# Substitutions in an antibody Fv against ribosome-binding factor A

The target was ribosome-binding factor A from Peptoniphilaceae.

Target sequence: MNSKRTQQISEEVRRAISDVIQNKLKDPRVPDIVSVSRVDVTNDLSFAKVYISFFTNEVEEAMQGINSSKGFIKKELSRMIKLRAMPELIFIHDDSIERGLEMNRLINEVNHGNRRDS

Starting Fv, with heavy (H:) and light (L:) chains each numbered sequentially: VH: QVQLQQSGPRLVRPSQTLSLTCAISGDSVSSGSVEWSWIRQSPSRGLEWLGRTYYGSRWKDDYAVSVKSRITVNPDTSRNQFTLQLNSVTPEDTALYYCARIEKEGPDAGFQFHYWGQGTLVTVSS VL: QSALTQPASVSGSPGQSITISCTGTSSGDDELNTISWYQQHPDKAPKVLLYEVSKRASGVSSRFSGSKSGNTASLTISGLQAEDQADYHCSSFNHYEGWVFGGGTKLTVL

Structure prediction before any mutation:
């Protein structure tokens, strides 16, 4: 499968998984605000790496909820996208939002510390 | 401290709508950190989850398959309560009805109903 | 199709340990990882004891413990006391059906 086709499938899967997690997933451990930032599908459709961000302090619990819902997510995907084979889903926590917030906090502390001689 | 106080009629005739209310104190019905459920109990069926409502980016609901065609669970933010409506009841809907709460965040988050109302016995009879 | 099977009754003497089982349907289902246990005294609402197999709810005695092996979850009550006489319910979460409860187990303290 060429790289253009793989990118198209990855984006279709990303949108579908995002819809399932946000609108259909019932596990109470999964927070309401979830972002699927990227999906990387292998050329043979064997695997899909799914990068997920959360707005929660309970990231470990959220990831447990997502992983325990894998079978449900795959079933809903099969209803939404026509693929020759359903890839194995690998859920990966994307902490880029948390890193961005921490960087902003650190920048603010440096700026305020430089302006104050206490 | 969170408390759930139930109210509603105890006798409903067949084919009518069963309506129950769960008033909440110590928390907001629109809290994004909880879910609100109705559960009933009868000698023949034991405990039976009926449905839930919860607030996130919008109000969402989810109902048990066995009652999905007849049930509505509605939040009421102005009165800080939520209601159960079960349409077209039959004598098999006779049960002790509970409202209950699940936490989505914090140390008790997970798969548990930590807070329950006092229960309302509803009889469906001519 | 998920169903939770519990024994109808169990009994024990004060000071003993007893175990109540909760058996789900087999084969690759993660729903037993969501098992919770409730104690219910007559004319009272259920009270959660354990959730997610083995985590104790706030304020619950360490005499209550939980485990899972294969498709069976177990509640163990050690140092059995008269006030432990109650009905015990297991429950799990199923994505298609929501919350599912077992039929309940009546514990008699002799």
């Amino acid at each position: 499968m060429n790289s253009k086709r793989t990118q198209q499938i990855s984006e279709e899967v990303r949108r579908a998984i995002s819809d399932v997690i946000q609108n259909k997933l019932k596990d109470p451990r999964v927070p309401d605000i979830v972002s699927v930032s990227r999906v990387d599908v292998t050329n043979d459709l064997s695997f899909a790496k799914v990068y997920i961000s959360f707005f929660t302090n309970e990231v470990e619990e959220a990831m447990q909820g997502i992983n325990s819902s894998k079978g449900f997510i795959k079933k809903e995907l099969s209803r939404m996208i026509k693929l020759r084979a359903m890839p194995e889903l690998i859920f990966i926590h994307d902490d880029s939002i948390e890193r961005g917030l921490e960087m902003n906090r650190l920048i603010n502390e440096v700026n305020h510390g430089n302006r104050r001689d206490s | 401290q969170v408390q759930l106080q139930q109210s509603g009629p105890r006798l409903v005739r067949p084919s009518q709508t069963l309506s129950l209310t769960c008033a909440i104190s110590g928390d907001s019905v629109s809290s994004g950190s909880v879910e609100w459920s109705w559960i009933r109990q009868s000698p023949s069926r034991g405990l039976e989850w009926l449905g839930r409502t919860y607030y996130g980016s919008r109000w969402k609901d989810d109902y048990a398959v066995s009652v999905k065609s007849r049930i509505t669970v509605n939040p009421d933010t102005s009165r800080n309560q939520f209601t159960l409506q079960l349409n077209s009841v039959t004598p098999e809907d006779t049960a002790l009805y509970y409202c209950a709460r699940i936490e989505k965040e914090g140390p008790d988050a997970g798969f548990q109903f930590h807070y329950w109302g006092q229960g309302t016995l509803v009889t469906v009879s001519s | 199709q998920s169903a939770l099977t519990q024994p109808a009754s169990v009994s024990g003497s004060p000071g003993q340990s007893i175990t109540i089982s909760c058996t789900g349907t087999s084969s690759g289902d993660d729903e037993l990882n969501t098992i919770s246990w409730y104690q219910q005294h007559p004319d009272k609402a259920p009270k959660v004891l354990l959730y997610e197999v083995s985590k104790r709810a706030s304020g619950v005695s360490s005499r209550f413990s939980g485990s899972k092996s294969g498709n069976t979850a177990s509640l163990t009550i050690s140092g059995l006391q008269a006030e432990d006489q109650a009905d015990y319910h297991c429950s799990s979460f199923n994505h298609y059906e929501g919350w599912v409860f077992g039929g309940g187990t009546k514990l008699t303290v002799l």

Every effect reported here rests on how a structure prediction model rated the interface, so structures and outcomes alike were computed, not measured.

## H:Ser57Thr + H:Glu105Tyr

Together, H:Ser57Thr in CDR-H2 and H:Glu105Tyr in CDR-H3 were predicted to boost binding. The starting Fv could not be placed reliably on the target, but this variant could. H:Thr57 hydrogen-bonded to target Asp32 through both backbone and side chain and lay against target Ile33, while H:Tyr105 rested on target Glu58. The pair became the parent sequence, although this comparison could not divide the credit.

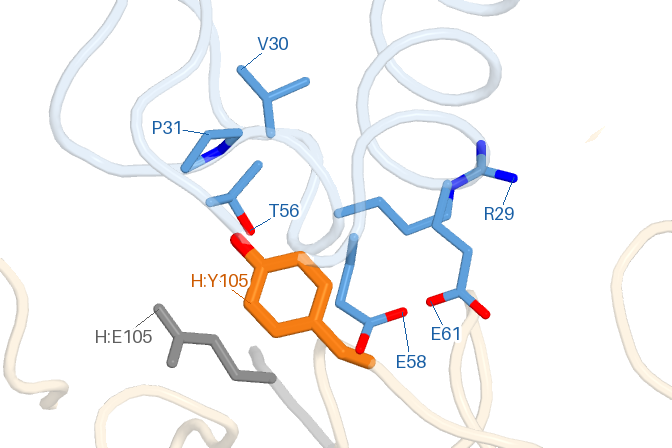
H:Glu105Tyr, with the old side chain gray, the new one orange and target residues, including Glu58 and Glu61, blue. These views use one predicted model apiece and draw its polar contacts as dashes; only those that persist from model to model count as bonds in the text.

## H:Gly110Glu

The CDR-H3 substitution H:Gly110Glu was predicted to diminish binding and was dropped. Neither residue made a lasting contact with the target, so the contacts offered no explanation. Glycine may have allowed a loop conformation less accessible to glutamate.

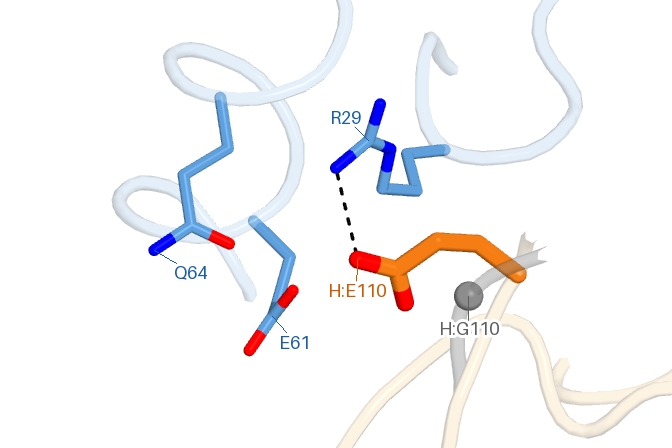
H:Gly110Glu with target Arg29, Glu61 and Gln64.

## H:Phe111Asp + L:Lys55His

Combining H:Phe111Asp in CDR-H3 with L:Lys55His in CDR-L2 sharply diminished predicted binding, and the variant had no reliable placement. In the parent sequence, which was kept, H:Phe111 lay across target Asp27, Pro28 and Arg29, whereas L:Lys55 only grazed target Gln64. Exchanging a ring for a carboxylate beside target Asp27 seemed the likelier cause, though neither substitution was tested alone.

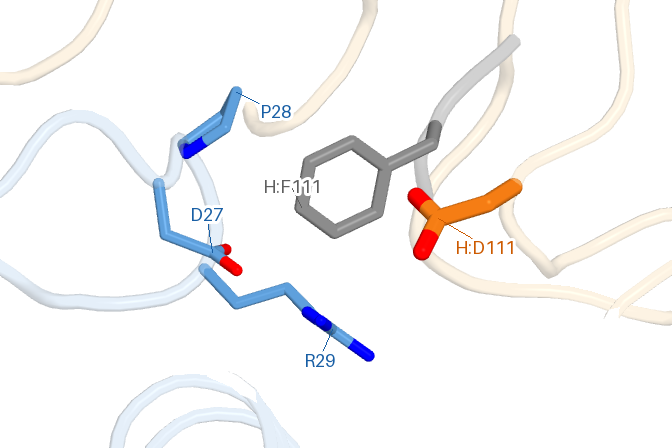
H:Phe111Asp with target Asp27, Pro28 and Arg29.

## L:His95Phe

On its own, L:His95Phe in CDR-L3 was predicted to diminish binding greatly. The histidine had nestled against target Leu25 and Phe72 while hydrogen-bonding to target Ser69 and the Lys26 backbone. With phenylalanine, no convincing complex formed in the model. Its ring cannot make those hydrogen bonds, which suggested that aromatic packing was not enough here. The histidine stayed.

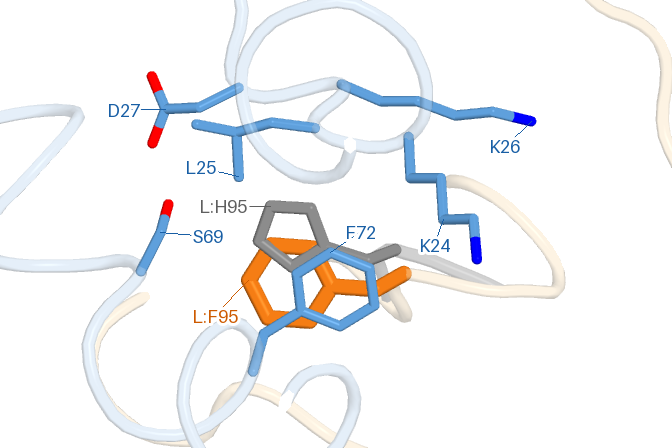
L:His95Phe with target Leu25, Lys26, Ser69 and Phe72.

## H:Glu35Val

A boost in predicted binding followed H:Glu35Val in CDR-H1. Both side chains touched target Pro28, and with valine present H:Tyr54 also closed against that proline. A small hydrophobic residue probably suited the nonpolar ring better than a carboxylate, which is costly to remove from water. H:Val35 joined the parent sequence.

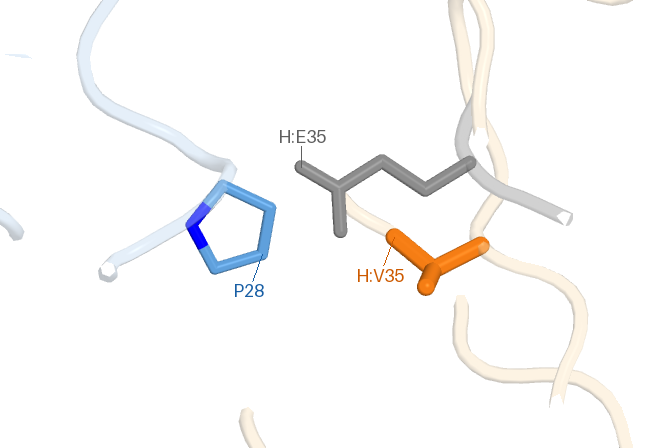
H:Glu35Val with target Pro28.

## H:Val35Lys

At the same position, H:Val35Lys was predicted to diminish binding severely. Valine had sat against target Pro28, while the lysine variant could not be positioned with confidence. Since valine had now outranked both an acid and a base, the site appeared to disfavor long, charged side chains of either sign. Valine was retained.

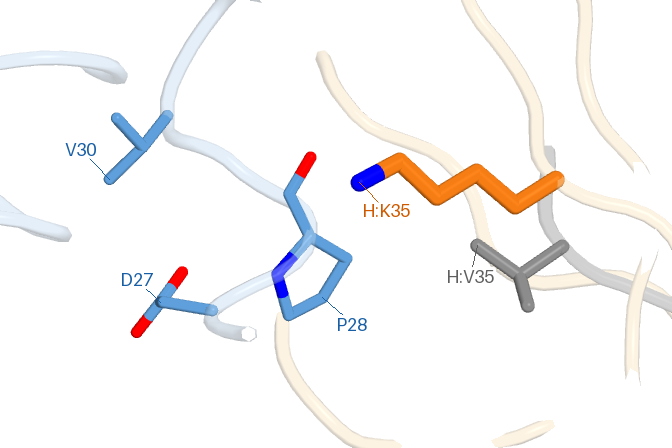
H:Val35Lys with target Asp27, Pro28 and Val30.

## H:Thr57Asn + L:Asp30Met

Predicted binding was essentially unchanged by H:Thr57Asn + L:Asp30Met. In place of threonine's bonds to target Asp32, H:Asn57 bonded to the backbone of target Asp32, Ile33 and Phe55, and neighboring H:Arg58 gained a salt bridge to that aspartate. In CDR-L1, L:Asp30 had hydrogen-bonded to the backbone of target Gly71 and Phe72, whereas methionine merely brushed the surface. H:Phe111 also lost contact with target Asp27. Gains and losses may have cancelled, and the parent sequence stood.

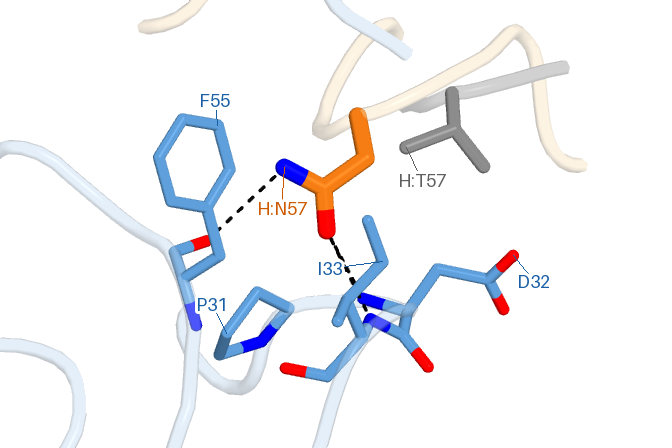
H:Thr57Asn with target Asp32, Ile33 and Phe55.

## H:Thr57Glu + H:Lys104Tyr

The variant H:Thr57Glu + H:Lys104Tyr was predicted to diminish binding by a wide margin and was set aside. H:Thr57 had engaged target Asp32 and Ile33, and H:Lys104 in CDR-H3 had leaned on target Pro28. The new complex was too uncertain to interpret. Glutamate might have repelled target Asp32, or tyrosine might have crowded the proline.

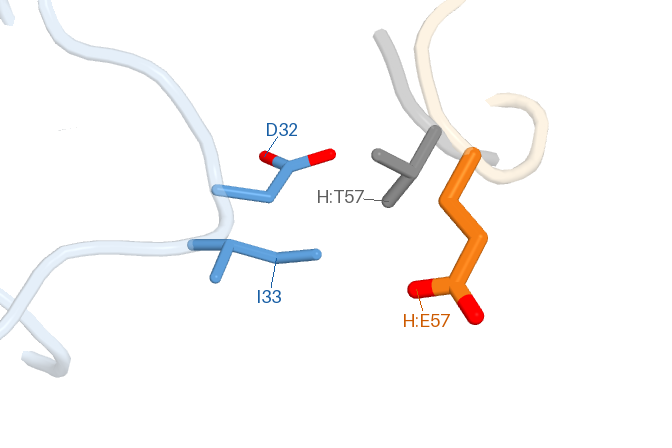
H:Thr57Glu, overlaid on the parent sequence's pose, with target Asp32 and Ile33.

## H:Tyr105Arg + L:His95Ile

With H:Tyr105Arg + L:His95Ile, predicted binding diminished steeply, and neither substitution was kept. The tyrosine had lain along target Glu58 and Glu61, where arginine might seem a natural partner, yet no dependable binding mode emerged. Isoleucine, like phenylalanine, lacks the polar atoms that L:His95 offered target Lys26 and Ser69. That could account for the result, but a penalty from arginine could not be excluded.

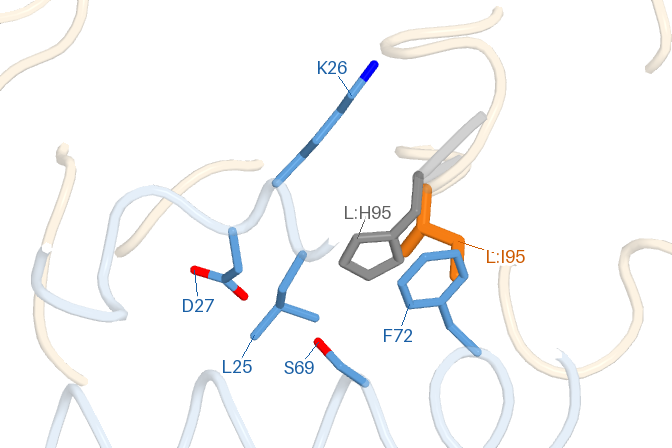
L:His95Ile, overlaid on the parent sequence's pose, with target Leu25, Lys26, Ser69 and Phe72.

## H:Arg52Lys + H:Tyr54Arg

The CDR-H2 pair H:Arg52Lys + H:Tyr54Arg was predicted to diminish binding strongly. H:Arg52 had hydrogen-bonded to the backbone of target Lys26, which the shorter lysine scarcely reached, and L:His95 lost its bond to the same backbone. H:Arg54 preserved tyrosine's contact with target Pro28 and added a bond to the backbone of target Val30. The looser hold on target Lys26 plausibly outweighed that gain, whichever substitution caused it. Both were discarded.

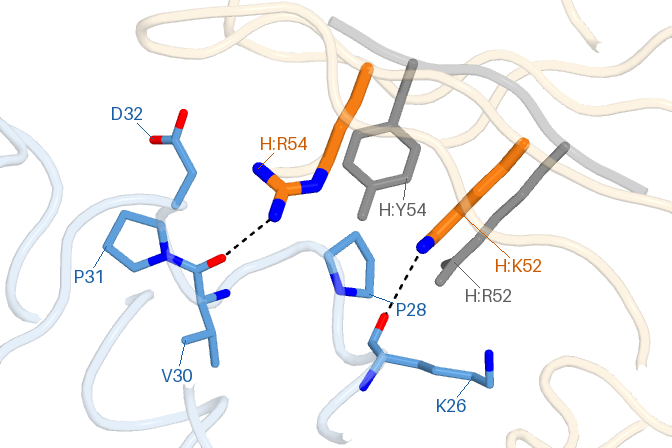
H:Arg52Lys and H:Tyr54Arg with target Lys26, Pro28 and Val30.

## H:Tyr105Gly + L:His95Asn

H:Tyr105Gly + L:His95Asn left predicted binding about where it was, so the parent sequence did not change. L:Asn95 reproduced histidine's hydrogen bonds, added one to the backbone of target Asp27 and still touched target Leu25 and Phe72. This supported a need for hydrogen bonding at that position.

H:Gly105 gave up nearly all of tyrosine's contact with target Glu58 and Glu61. Elsewhere, L:Tyr96 lost a bond to target Arg79, while H:Phe111 and L:Phe93 gained contact with target Pro28 and Asp27, respectively. Either the H:Tyr105 ring mattered little or the gains covered its loss.

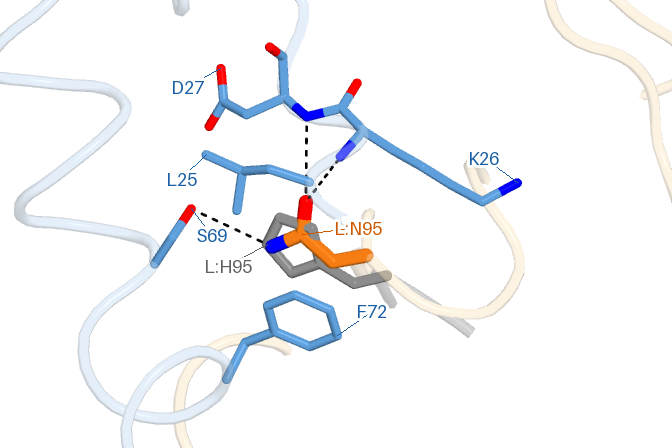
L:His95Asn with target Lys26, Asp27, Ser69 and Phe72.

## H:Phe111Tyr + L:Asp30Thr

Pairing H:Phe111Tyr with L:Asp30Thr was predicted to diminish binding, and the variant was not carried forward. H:Tyr111 stayed against target Asp27, gained a hydrogen bond to it and reached target Ser68. L:Thr30, however, kept none of aspartate's contacts with target Ser69, Gly71 and Phe72. That loss may have contributed, but methionine had been tolerated there in another pairing, so a cost from the tyrosine remained possible.

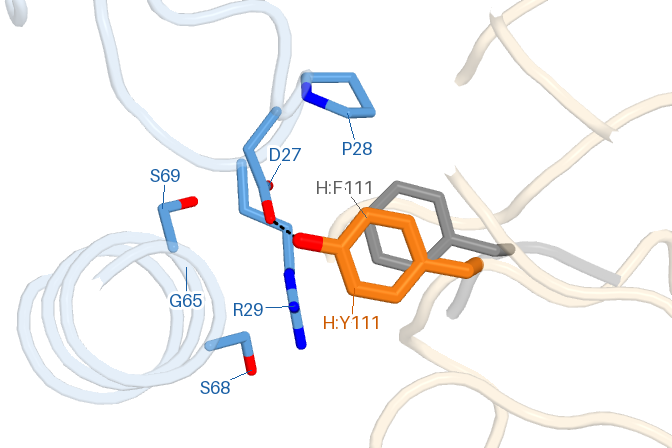
H:Phe111Tyr with target Asp27, Pro28 and Ser68.

## H:Val35Pro

Predicted binding diminished greatly with H:Val35Pro, and valine again stayed. Proline still touched target Pro28, but its surroundings shifted. H:Ile102 and H:Phe111 met that target residue as H:Tyr54 left it, H:Thr57 lost packing against target Asp32, and L:Asp30 lost its bond to the backbone of target Phe72. Proline restricts the backbone and lacks an amide hydrogen, so it may have distorted the support for the binding loops.

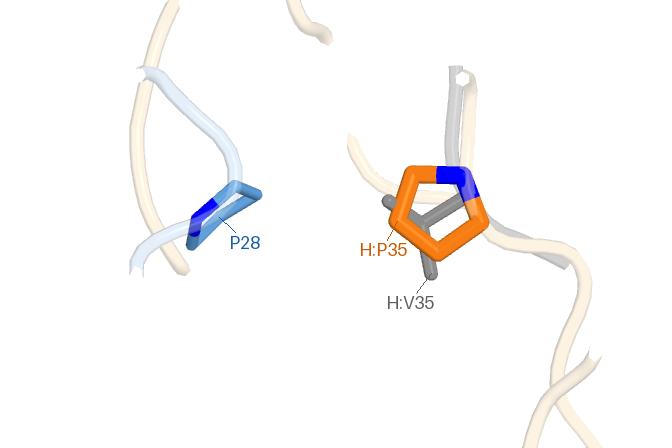
H:Val35Pro with target Pro28, the earlier binder overlaid on the new pose.

## H:Tyr54Leu + L:Gly98Leu

The combination H:Tyr54Leu + L:Gly98Leu was predicted to boost binding greatly. H:Leu54 took over tyrosine's contact with target Pro28. In CDR-L3, where glycine had made no persistent contact, L:Leu98 settled against target Lys26. One leucine may have fitted the proline more snugly, and the other may have filled space beside the lysine's aliphatic stem, but their contributions were not separated. Both entered the parent sequence.

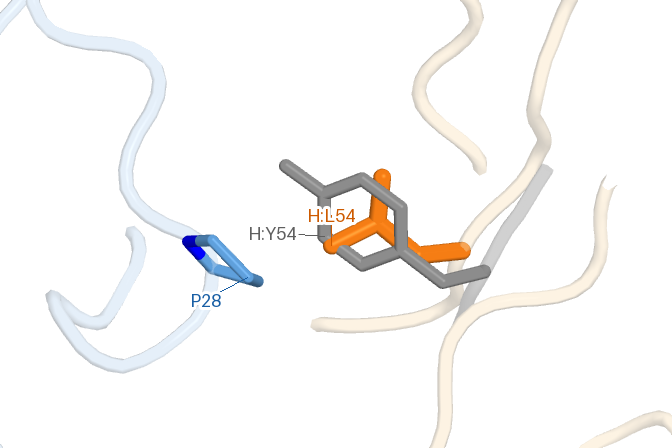
H:Tyr54Leu with target Pro28.

## L:His95Asp

Introducing L:His95Asp diminished predicted binding. Aspartate kept the bond to the backbone of target Lys26 and the contact with target Phe72, but lost the bond to target Ser69 and the packing along Leu25, Lys26 and Asp27. As the similarly sized asparagine had been tolerated in a pair, negative charge near target Asp27 was a plausible cause. Histidine remained in place.

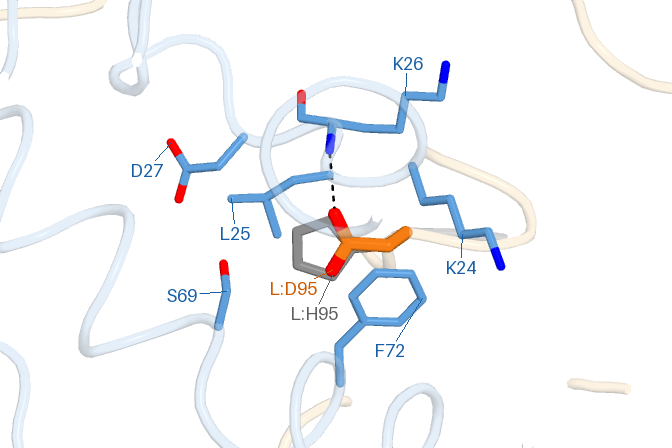
L:His95Asp with target Lys26, Asp27, Ser69 and Phe72.

## L:Asp30Gln + L:His95Arg

The light-chain pair L:Asp30Gln + L:His95Arg was predicted to diminish binding drastically, gave no trustworthy complex and was dropped. Both original residues had engaged the target helix around Ser69 and Phe72. Arginine can donate hydrogen bonds but may have been too long for histidine's niche, and glutamine may have suited the helix backbone less well than aspartate.

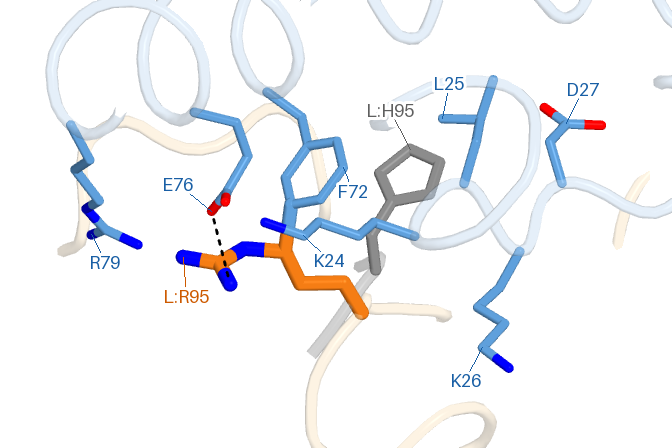
L:His95Arg with target Leu25, Lys26, Phe72, Glu76 and Arg79.

## H:Tyr105Glu

Restoring the starting residue through H:Tyr105Glu was predicted to diminish binding, so tyrosine was kept. Glutamate still touched target Glu58 but brought like charges together and lost the contact with target Glu61. Given that glycine had been tolerated in a pair, tyrosine's advantage may have owed more to avoiding repulsion than to its ring.

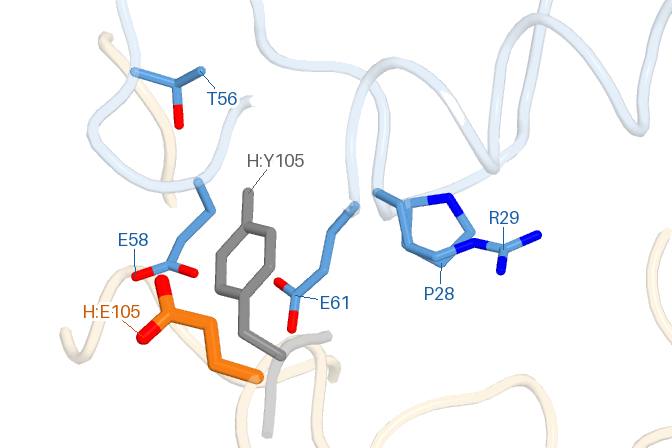
H:Tyr105Glu with target Arg29, Glu58 and Glu61.

## H:Glu35Val + H:Tyr54Leu + H:Ser57Thr + H:Glu105Tyr + L:Gly98Leu

The best design overall carried these five substitutions. Together they were predicted to boost binding greatly over the starting Fv, with a confidently modelled interface.

Final sequence: VH: QVQLQQSGPRLVRPSQTLSLTCAISGDSVSSGSVVWSWIRQSPSRGLEWLGRTLYGTRWKDDYAVSVKSRITVNPDTSRNQFTLQLNSVTPEDTALYYCARIEKYGPDAGFQFHYWGQGTLVTVSS VL: QSALTQPASVSGSPGQSITISCTGTSSGDDELNTISWYQQHPDKAPKVLLYEVSKRASGVSSRFSGSKSGNTASLTISGLQAEDQADYHCSSFNHYELWVFGGGTKLTVL

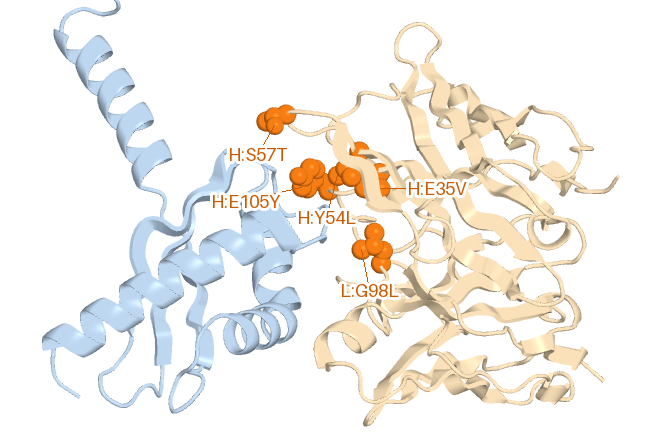
The whole final complex, with the target pale blue, the binder pale orange and side chains that differ from the start as orange spheres.

The predictions favored a binder that surrounded target Lys26 to Pro28. Around the proline, they preferred aliphatic H:Val35 and H:Leu54, alongside H:Lys104, with aromatic H:Phe111 against target Asp27. Target Lys26 took packing from L:Leu98 and L:Phe93, a salt bridge from framework H:Asp62, and hydrogen bonds to its backbone from H:Arg52 and L:His95. That histidine also reached target Ser69 and Phe72, and its position appeared to need a compact, uncharged hydrogen-bonding side chain.

The flanks seemed more permissive. Neutral polar H:Thr57, or possibly asparagine, suited target Asp32, and uncharged H:Tyr105 suited target Glu58 and Glu61. L:Asp30 bonded to the target's helical backbone but was not always required. H:Lys60 paired with target Asp32 and L:Tyr96 met target Phe72 and Glu76, though neither was varied.

The single substitutions argued against charge or proline in place of H:Val35, phenylalanine or aspartate in place of L:His95, and glutamate in place of H:Tyr105 or H:Gly110. With less certainty, the paired predictions also disfavored acids beside target Asp27 or Asp32 and changes that broke the hydrogen bonds to the backbone of target Lys26.